The target is a bacterial glycosyltransferase.

Target sequence: MTVNVAAKPVRILVFAKAPRPGFAKTRLIPALGTVGAAALARRMLDDTVADALAAAVGPVELVATPHVGTLAWRDIALPTGIAVTDQGEGDLGQRMARAVRRTAERGEAALLIGTDCVELGPAVLRAAAATLCTHDAVIHPSTDGGYVLLGLSRFHPRLFSGIAWSTETVAAVTVARLREIGWSLHVGNAMHDIDVPGDLRHLPVRLPERDGPPRQ

Starting minibinder: MPEDVRRELRRLGEDLRRYGDEVRETREQFENYLRALMRYMGYSEEEFRRVDVDAAYREVMRILNRR

Predicted starting complex, target first:
């Protein structure tokens, strides 16, 4: 094909729990308190969505749990200009598969992310989206054995079914499944989720000191 | 205390007020939250150590007690 055809849009699917006390970042509660953990979760959600919009690679979709019409999301302002959908029922694999299948049916590639990794700034998201122009998949593992980003140009159920979620094997199994189905894969550098108190030492990883918040 | 940090602490106080009947925060948990928040915002551990944490805690508790 000699005609310049624009690459298909890359939809960023932001998987998030409502950032209210008792719901999000519950393993940080002993250290930060129930409201403190929720406040950090809320700020990380807001920054993740802002970074996704700033990446400007395609539509941004917040894939929320529970449904945004519930009390869990009451008084939580969501930005305009994004789609908001419900994760629905099932385990994490079923929820992710549903969102990626829907995205593929739209003719879009998908970037799956959560809200727990501060290292996924706009440049990282743009690089991942660009990789999907030449690869079927891109993955950024997490240091705990999962992944912080999974990008897919197509949908295949093998990537989401029969995986022991919340184990240290998740990234390795996903990579093995991608190779099994014959999809090209780029493996990016590992990054950190902020989930337990020890992870707080990884904040902040992407703020330059001269451009950071005012000091004194 | 930096202005941006003070703004976030006022927001925390309003959140505590909103949910406070079901939630209790300790001084230690508050200090840990403030340290994590300042780190997230790009402040050093040395800058955190200059903050009067007790005064900040009293300010947040004052907001909470206004209901």
């Amino acid at each position: 094909m000699t005609v310049n055809v624009a690459a298909k849009p890359v939809r960023i699917l932001v998987f998030a729990k409502a950032p209210r006390p008792g719901f999000a970042k519950t393993r940080l509660i002993p250290a930060l308190g129930t409201v403190g953990a929720a406040a950090l979760a809320r700020r990380m959600l807001d920054d993740t969505v802002a970074d996704a919009l700033a990446a400007a690679v395609g539509p941004v979709e917040l894939v929320a749990t529970p449904h945004v019409g519930t009390l869990a999301w009451r008084d939580i302002a969501l930005p305009t200009g994004i789609a908001v959908t419900d994760q629905g029922e099932g385990d994490l694999g079923q929820r992710m598969a549903r969102a990626v299948r829907r995205t593929a049916e739209r003719g879009e590639a998908a970037l799956l992310i959560g809200t727990d990794c501060v290292e996924l700034g706009p440049a990282v998201l743009r690089a991942a989206a660009a990789t999907l122009c030449t690869h079927d998949a891109v993955i950024h593992p997490s240091t705990d054995g999962g992944y912080v980003l999974l990008g897919l140009s197509r949908f295949h159920p093998r990537l989401f079914s029969g995986i022991a979620w919340s184990t240290e094997t998740v990234a390795a199994v996903t990579v093995a499944r991608l190779r099994e189905i014959g999809w090209s894969l780029h493996v990016g550098n590992a990054m950190h989720d902020i989930d337990v108190p020890g992870d707080l030492r990884h904040l902040p990883v992407r703020l330059p000191e001269r451009d950071g918040p005012p000091r004194q | 205390m930096p202005e941006d940090v003070r703004r976030e602490l006022r927001r925390l106080g309003e959140d505590l007020r909103r949910y406070g009947d079901e939630v209790r925060e300790t001084r230690e948990q508050f200090e840990n939250y403030l340290r994590a928040l300042m780190r997230y915002m790009g402040y050093s551990e040395e800058e955190f150590r200059r903050v009067d944490v007790d005064a900040a805690y009293r300010e947040v508790m004052r907001i909470l007690n206004r209901r």

All structures and effects described here are a model's predictions, unverified by measurement.

Q: In the starting design, our first incumbent, Gln29 hydrogen-bonds to the backbone of target Ile29 and Pro30, and Arg39 to that of target Arg201 and Leu203. Could Gln29Ser/Arg39Glu weaken the interaction?

A: Yes, it is predicted to weaken it greatly. The model finds no reliable placement for this variant. Both new side chains are shorter, and glutamate cannot donate hydrogen bonds as arginine does, so either edit may be responsible.

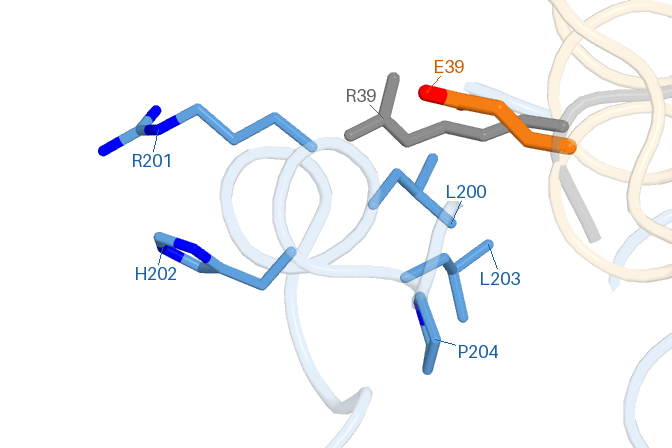
Arg39Glu, with the old side chain in gray, the new in orange, and target Leu200 through Pro204 in blue. The close-ups each come from a single predicted structure, whose polar contacts are dashed; the text follows the consensus of the predictions, so the two can differ.

Q: Binder Tyr19 rests on target Pro21, and binder Asn32 hydrogen-bonds to the backbone of target Ala31. Does Tyr19Phe/Asn32Tyr make a better binder?

A: No, a much worse one is predicted, with no clear binding position. Replacing a small amide with a bulky ring is the more drastic edit, making Asn32Tyr the likelier cause.

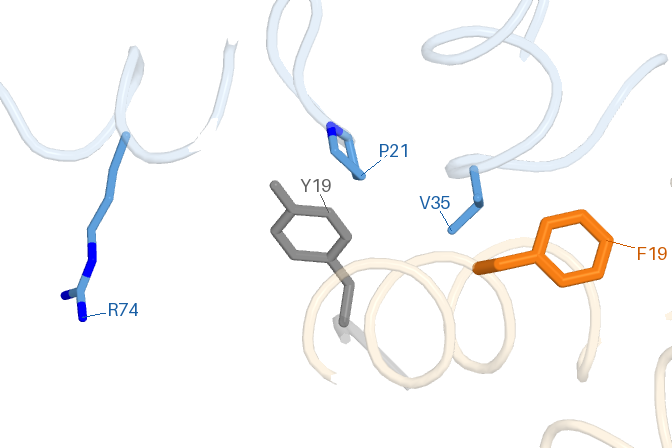
Tyr19Phe, overlaid on the incumbent's pose, near target Pro21, Val35 and Arg74.

Q: Binder Tyr33 lies against target Gly36 and Ala39, while binder Glu47 forms a salt bridge with target Arg215. Does Tyr33Val/Glu47Asp gain or lose affinity?

A: It loses predicted affinity, and its contacts are uncertain. Glycine and alanine leave room for a large ring, which valine probably cannot fill. The shorter aspartate may also struggle to reach its partner.

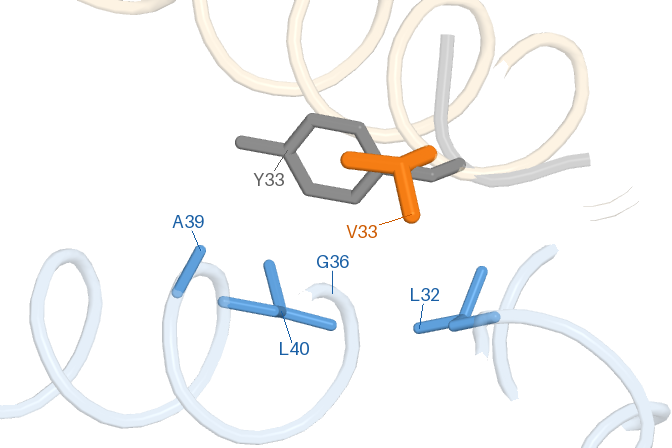
Tyr33Val beside target Leu32, Gly36, Ala39 and Leu40.

Q: Next to the binder's backbone-gripping Arg39, Tyr40 nestles among target Arg43, Met44, Val118 and Leu203 and hydrogen-bonds to target Asp47. Does Arg39Glu/Tyr40Phe do anything to binding?

A: Yes, modelled binding weakens sharply. No convincing complex emerges. Phenylalanine keeps the ring but lacks the hydroxyl, so the loss may reflect removing hydrogen-bond donors at both positions.

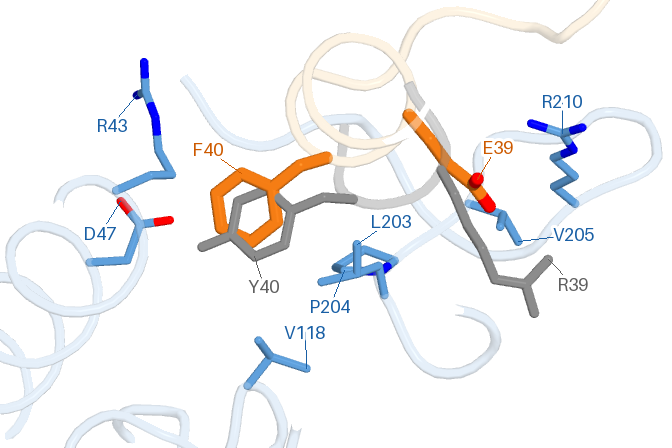
Arg39Glu/Tyr40Phe with target Arg43, Asp47, Val118 and Leu203.

Q: Glu25, in a binder loop, hydrogen-bonds to the backbone of target Thr34 and Val35, and binder Tyr33 covers target Gly36 and Ala39. Could Glu25Met/Tyr33Met weaken the interaction?

A: Yes, it is expected to. The variant cannot be placed reliably. A flexible methionine may be a poor substitute for the flat ring at position 33, though this pair does not separate the edits.

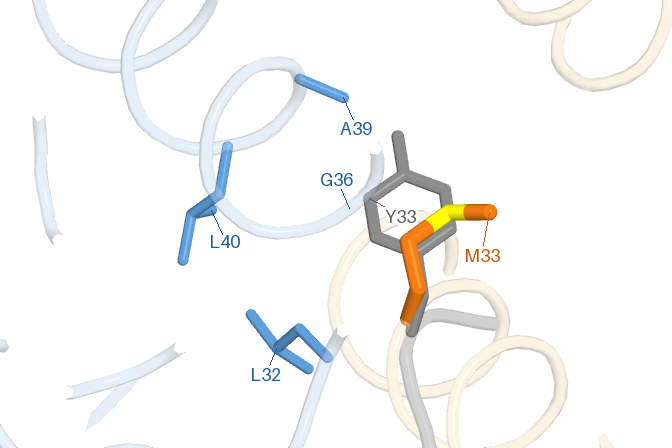
Tyr33Met facing target Leu32, Gly36, Ala39 and Leu40.

Q: Binder Arg39 holds target Arg201 and Leu203, and the backbone of binder Gly42 hydrogen-bonds to target Arg215. Does Arg39Val/Gly42Glu improve the binder?

A: No, it is predicted to be far worse, and its binding position is unresolved. Valine cannot reproduce arginine's hydrogen bonds, and replacing glycine may restrict the loop after the second helix.

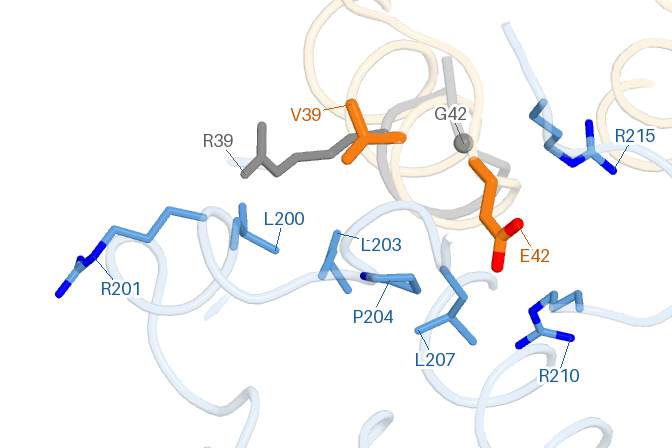
Arg39Val/Gly42Glu near target Arg201, Leu203, Arg210 and Arg215.

Q: Leu12, on the binder's first helix, touches target Val35, while binder Arg39 lies along target Arg201 and Leu203. Does Leu12Arg/Arg39Ala gain or lose affinity?

A: It loses a great deal of computed affinity. There is no trustworthy pose to inspect, but alanine would give up arginine's reach, and the new Arg12 would bring charge to a hydrophobic contact.

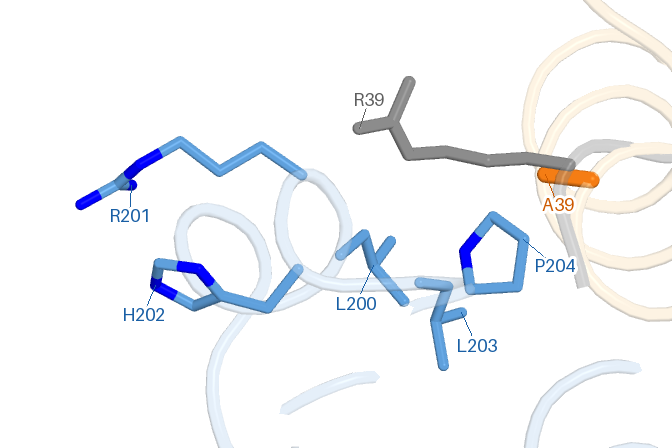
Arg39Ala, overlaid on the incumbent's pose, beside target Leu200 through Pro204.

Q: Binder Glu28 has no lasting target contact, whereas binder Tyr43 leans on target Arg215 and hydrogen-bonds to the backbone of target Pro214. Does Glu28Tyr/Tyr43Glu affect binding at all?

A: Yes, predicted binding becomes much weaker. Without a dependable complex, contacts cannot tell us whether the added bulk at position 28 or the charge at 43 matters more.

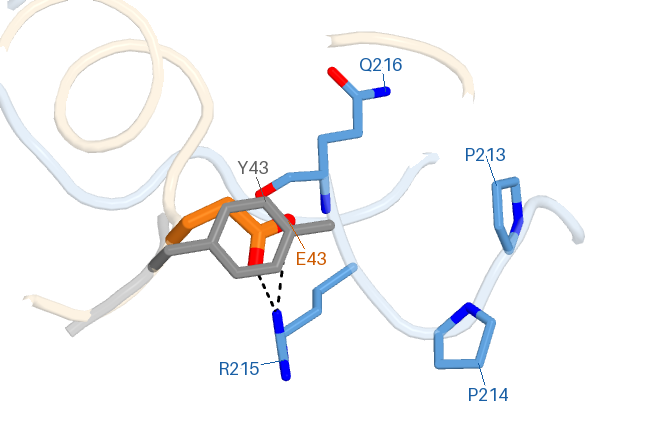
Tyr43Glu alongside target Pro213, Pro214, Arg215 and Gln216.

Q: Binder Leu16 and Val23 both touch target Val35, and Val23 also meets target Thr34. Could Leu16Ile/Val23Ile weaken the interaction?

A: Unlikely; it is predicted to stay similar, and the incumbent is kept. Both isoleucines reach target Val35, although the Thr34 contact goes. This patch seems to tolerate modest changes in hydrophobic shape.

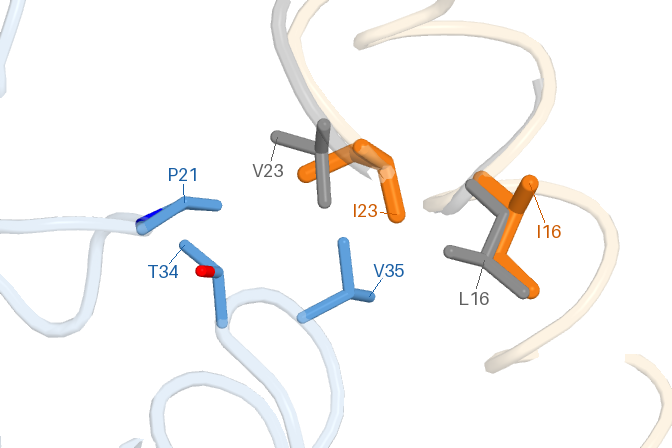
Leu16Ile/Val23Ile around target Pro21, Thr34 and Val35.

Q: Binder Gln29 sits against target Ala31, Leu32 and Gly33, and binder Tyr40 reaches target Asp47. Does Gln29Ile/Tyr40Trp make a better binder?

A: No, the model predicts a much worse one and cannot position it with confidence. Tryptophan is larger than tyrosine and lacks its hydroxyl, while branched isoleucine may fit poorly where glutamine lay. Either could account for the loss.

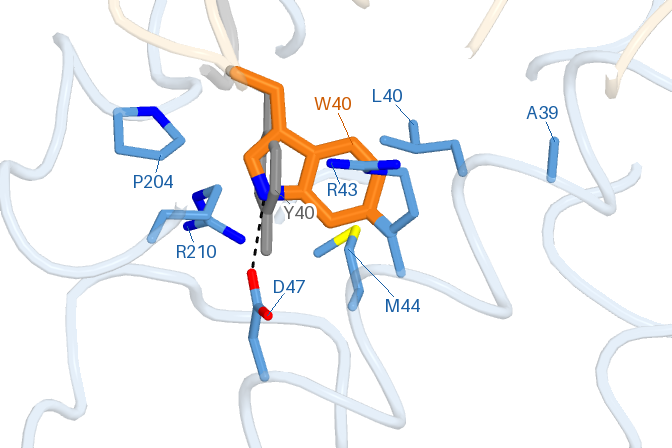
Tyr40Trp among target Leu40, Arg43, Met44 and Asp47.

Q: Binder Leu16 contacts target Val35, and binder Tyr43 engages target Pro214 and Arg215. Does Leu16Ile/Tyr43Gln gain or lose affinity?

A: Neither; predicted affinity is about the same, so the incumbent stays. Ile16 still meets target Val35, while Gln43 only grazes target Arg206. The tyrosine's contacts therefore appear dispensable.

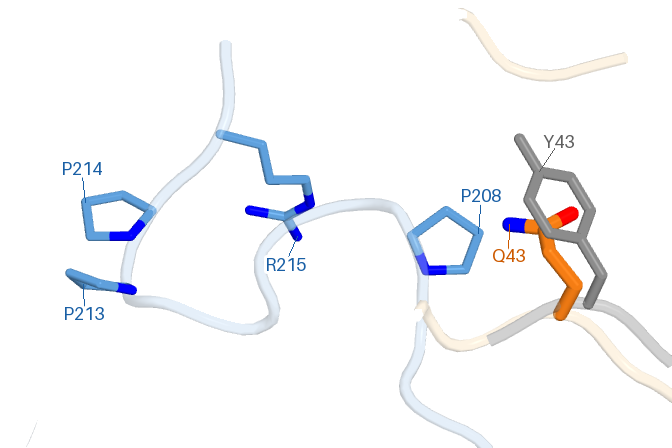
Tyr43Gln near target Pro208, Pro213, Pro214 and Arg215.

Q: Binder Tyr33 covers target Gly36 and Ala39, while Ser44, in a binder loop, has no consistent partner. Does Tyr33Gln/Ser44Gly do anything to binding?

A: Yes, it greatly weakens computed binding, leaving no well-defined pose. Glycine may loosen the loop, but valine, methionine and glutamine at position 33 have each accompanied a loss, suggesting that the ring matters.

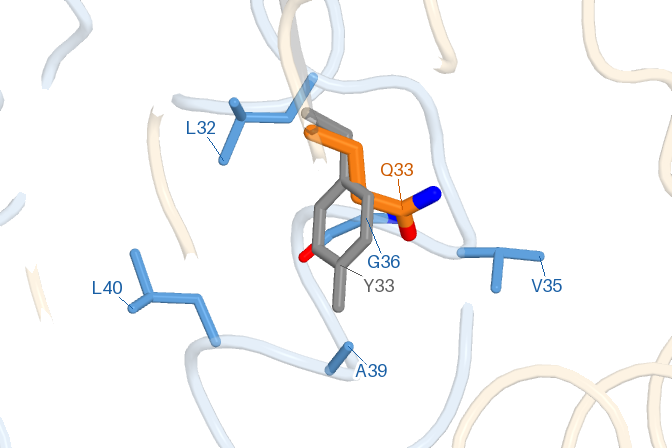
Tyr33Gln with target Leu32, Val35, Gly36, Ala39 and Leu40.

Q: Binder Leu16 rests on target Val35, and binder Gln29 runs along target Ile29 through Gly33. Could Leu16Ile/Gln29Arg weaken the interaction?

A: Yes, weaker binding is predicted, and the new contacts are unclear. Since Leu16Ile is tolerated in other variants, suspicion falls on Arg29, whose length or positive charge may not suit this site.

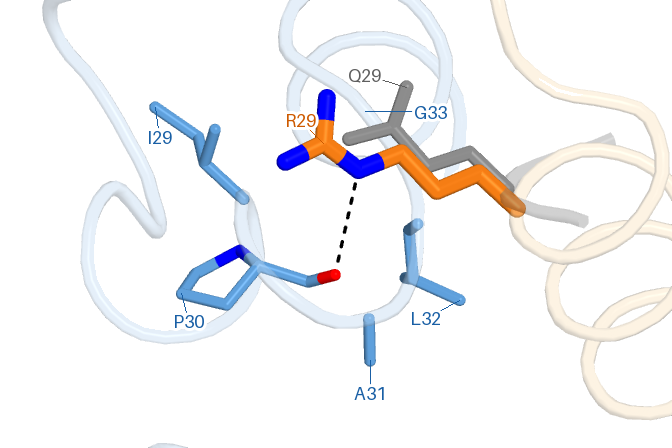
Gln29Arg beside target Ile29 through Gly33.

Q: Binder Tyr19 lies on target Pro21, and binder Tyr43 on target Arg215. Does Tyr19Lys/Tyr43Glu improve the binder?

A: No, it is modelled as worse. Neither new residue keeps a regular target contact. Aromatic rings stack well on proline, and the ring at 43 seems expendable, so losing Tyr19 is a plausible cause, though the charge of Glu43 could contribute.

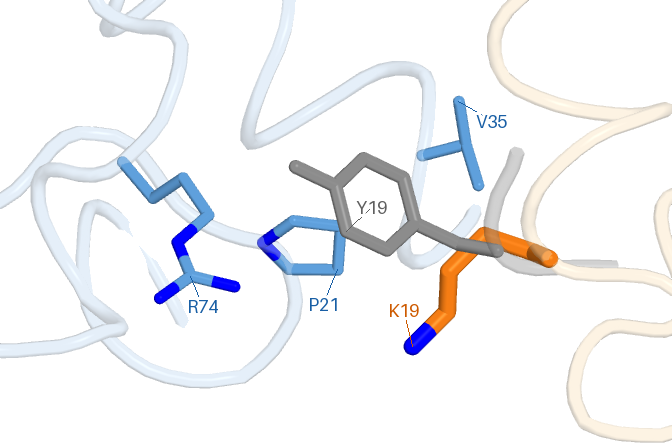
Tyr19Lys near target Pro21, Val35 and Arg74.

Q: Binder Tyr19 touches target Pro21, while binder Glu25 meets target Gly33 and the backbone of Thr34 and Val35. Does Tyr19Phe/Glu25Met gain or lose affinity?

A: It gains predicted affinity and becomes the incumbent. Phe19 lies against target Arg20 as well as Pro21, while Met25 merely brushes target Leu32 and Gly36. Broader ring packing may help, but the contacts do not clearly explain the gain. Both edits appeared earlier in losing variants, which points toward their partners there, Asn32Tyr and Tyr33Met.

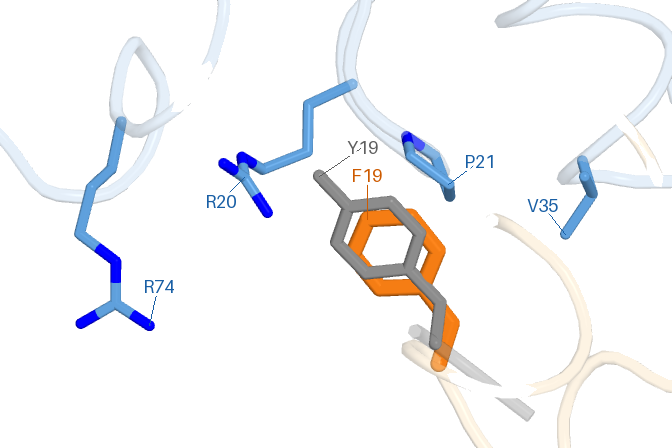
Tyr19Phe with target Arg20, Pro21, Val35 and Arg74.

Q: In this incumbent's first helix, Asp15 forms a salt bridge with target Arg42, and Arg18 has no stable target partner. Does Asp15Gln/Arg18Gln affect binding at all?

A: Yes, it is expected to weaken it. Gln15 only skims target Val35 and Ala39, as Gln18 does target Asp75. Binder Arg11 gains a salt bridge to target Asp46, while binder Gln29 stops packing against target Ala31. Losing the charge pair with target Arg42 plausibly outweighs the new bridge.

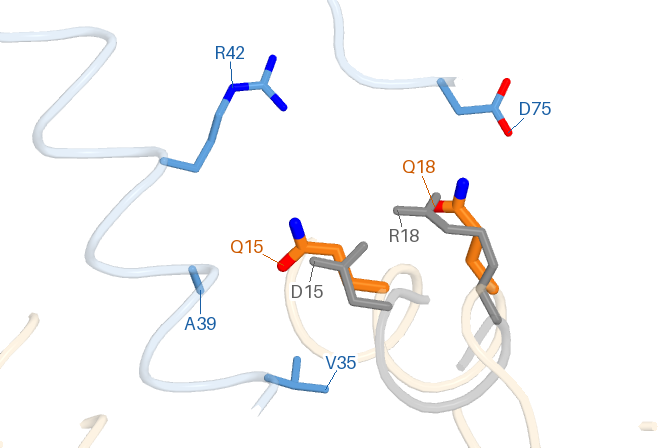
Asp15Gln/Arg18Gln near target Val35, Ala39, Arg42 and Asp75.

Q: Binder Asp4 makes glancing contact with target Pro214, and binder Phe19 covers target Arg20 and Pro21. Could Asp4Glu/Phe19Tyr weaken the interaction?

A: Unlikely; it is predicted to strengthen it, and both edits join Met25 in the incumbent. Glu4 settles against target Pro213, and the restored Tyr19 keeps target Arg20 and Pro21. Glutamate's extra reach may help, but its effect cannot be separated from that of the returning hydroxyl.

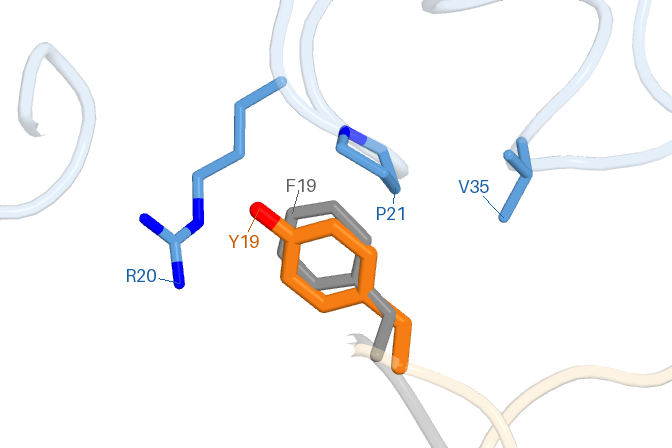
Phe19Tyr beside target Arg20, Pro21 and Val35.

Q: Binder Val23 touches target Thr34 and Val35, and binder Gln29 hydrogen-bonds to the backbone of target Ile29 and Pro30. Does Val23Glu/Gln29Glu make a better binder?

A: Yes, by prediction it does, and it becomes the incumbent. Glu23 rests on target Pro21 and hydrogen-bonds to target Thr34. Glu29 gives up the backbone bonds but stays against target Leu32 and Gly33. Elsewhere, binder Arg11 pairs with target Asp46, binder Leu12 leaves target Val35, and binder Arg18 meets target Asp75 while nearing the like-charged target Arg42. The new hydrogen bond and salt bridge may outweigh the costs, though neither edit can take sole credit.

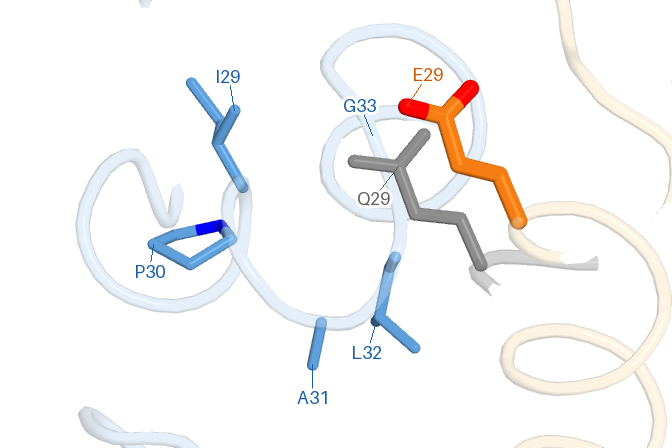
Gln29Glu alongside target Ile29 through Gly33.

The best design overall carries Asp4Glu/Val23Glu/Glu25Met/Gln29Glu and is predicted to bind far better than the start, with a confidently modelled interface.

Final sequence: MPEEVRRELRRLGEDLRRYGDEERMTREEFENYLRALMRYMGYSEEEFRRVDVDAAYREVMRILNRR

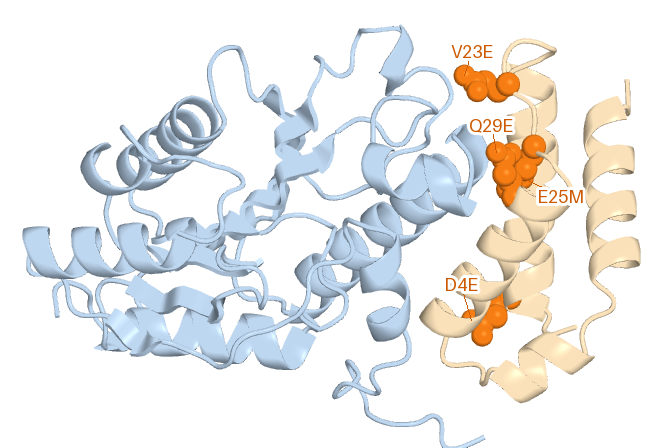
The whole final complex, with the target in pale blue, the binder in pale orange and side chains that differ from the start as orange spheres.

On the binder's second helix, the predictions favor a ring at position 33 over target Gly36 and Ala39, a tyrosine at 40 bonding to target Asp47, and Asn32 and Arg39 to hold the target's backbone. On the first helix, they favor leucine or isoleucine at 16 against target Val35 and an aromatic residue at 19 against target Pro21, with binder Glu8, Arg11 and Asp15 complementing target Arg43, Asp46 and Arg42, respectively. Glutamates at binder positions 23 and 29 are favored together, methionine is accommodated at 25, and position 43 can do without its ring.

The predictions argue against replacing binder Asn32, Tyr33, Arg39 or Tyr40, neutralizing Asp15, or placing serine, isoleucine or arginine at 29 or glutamate at 43. Because every variant carries paired edits, each of these single-position preferences remains an inference.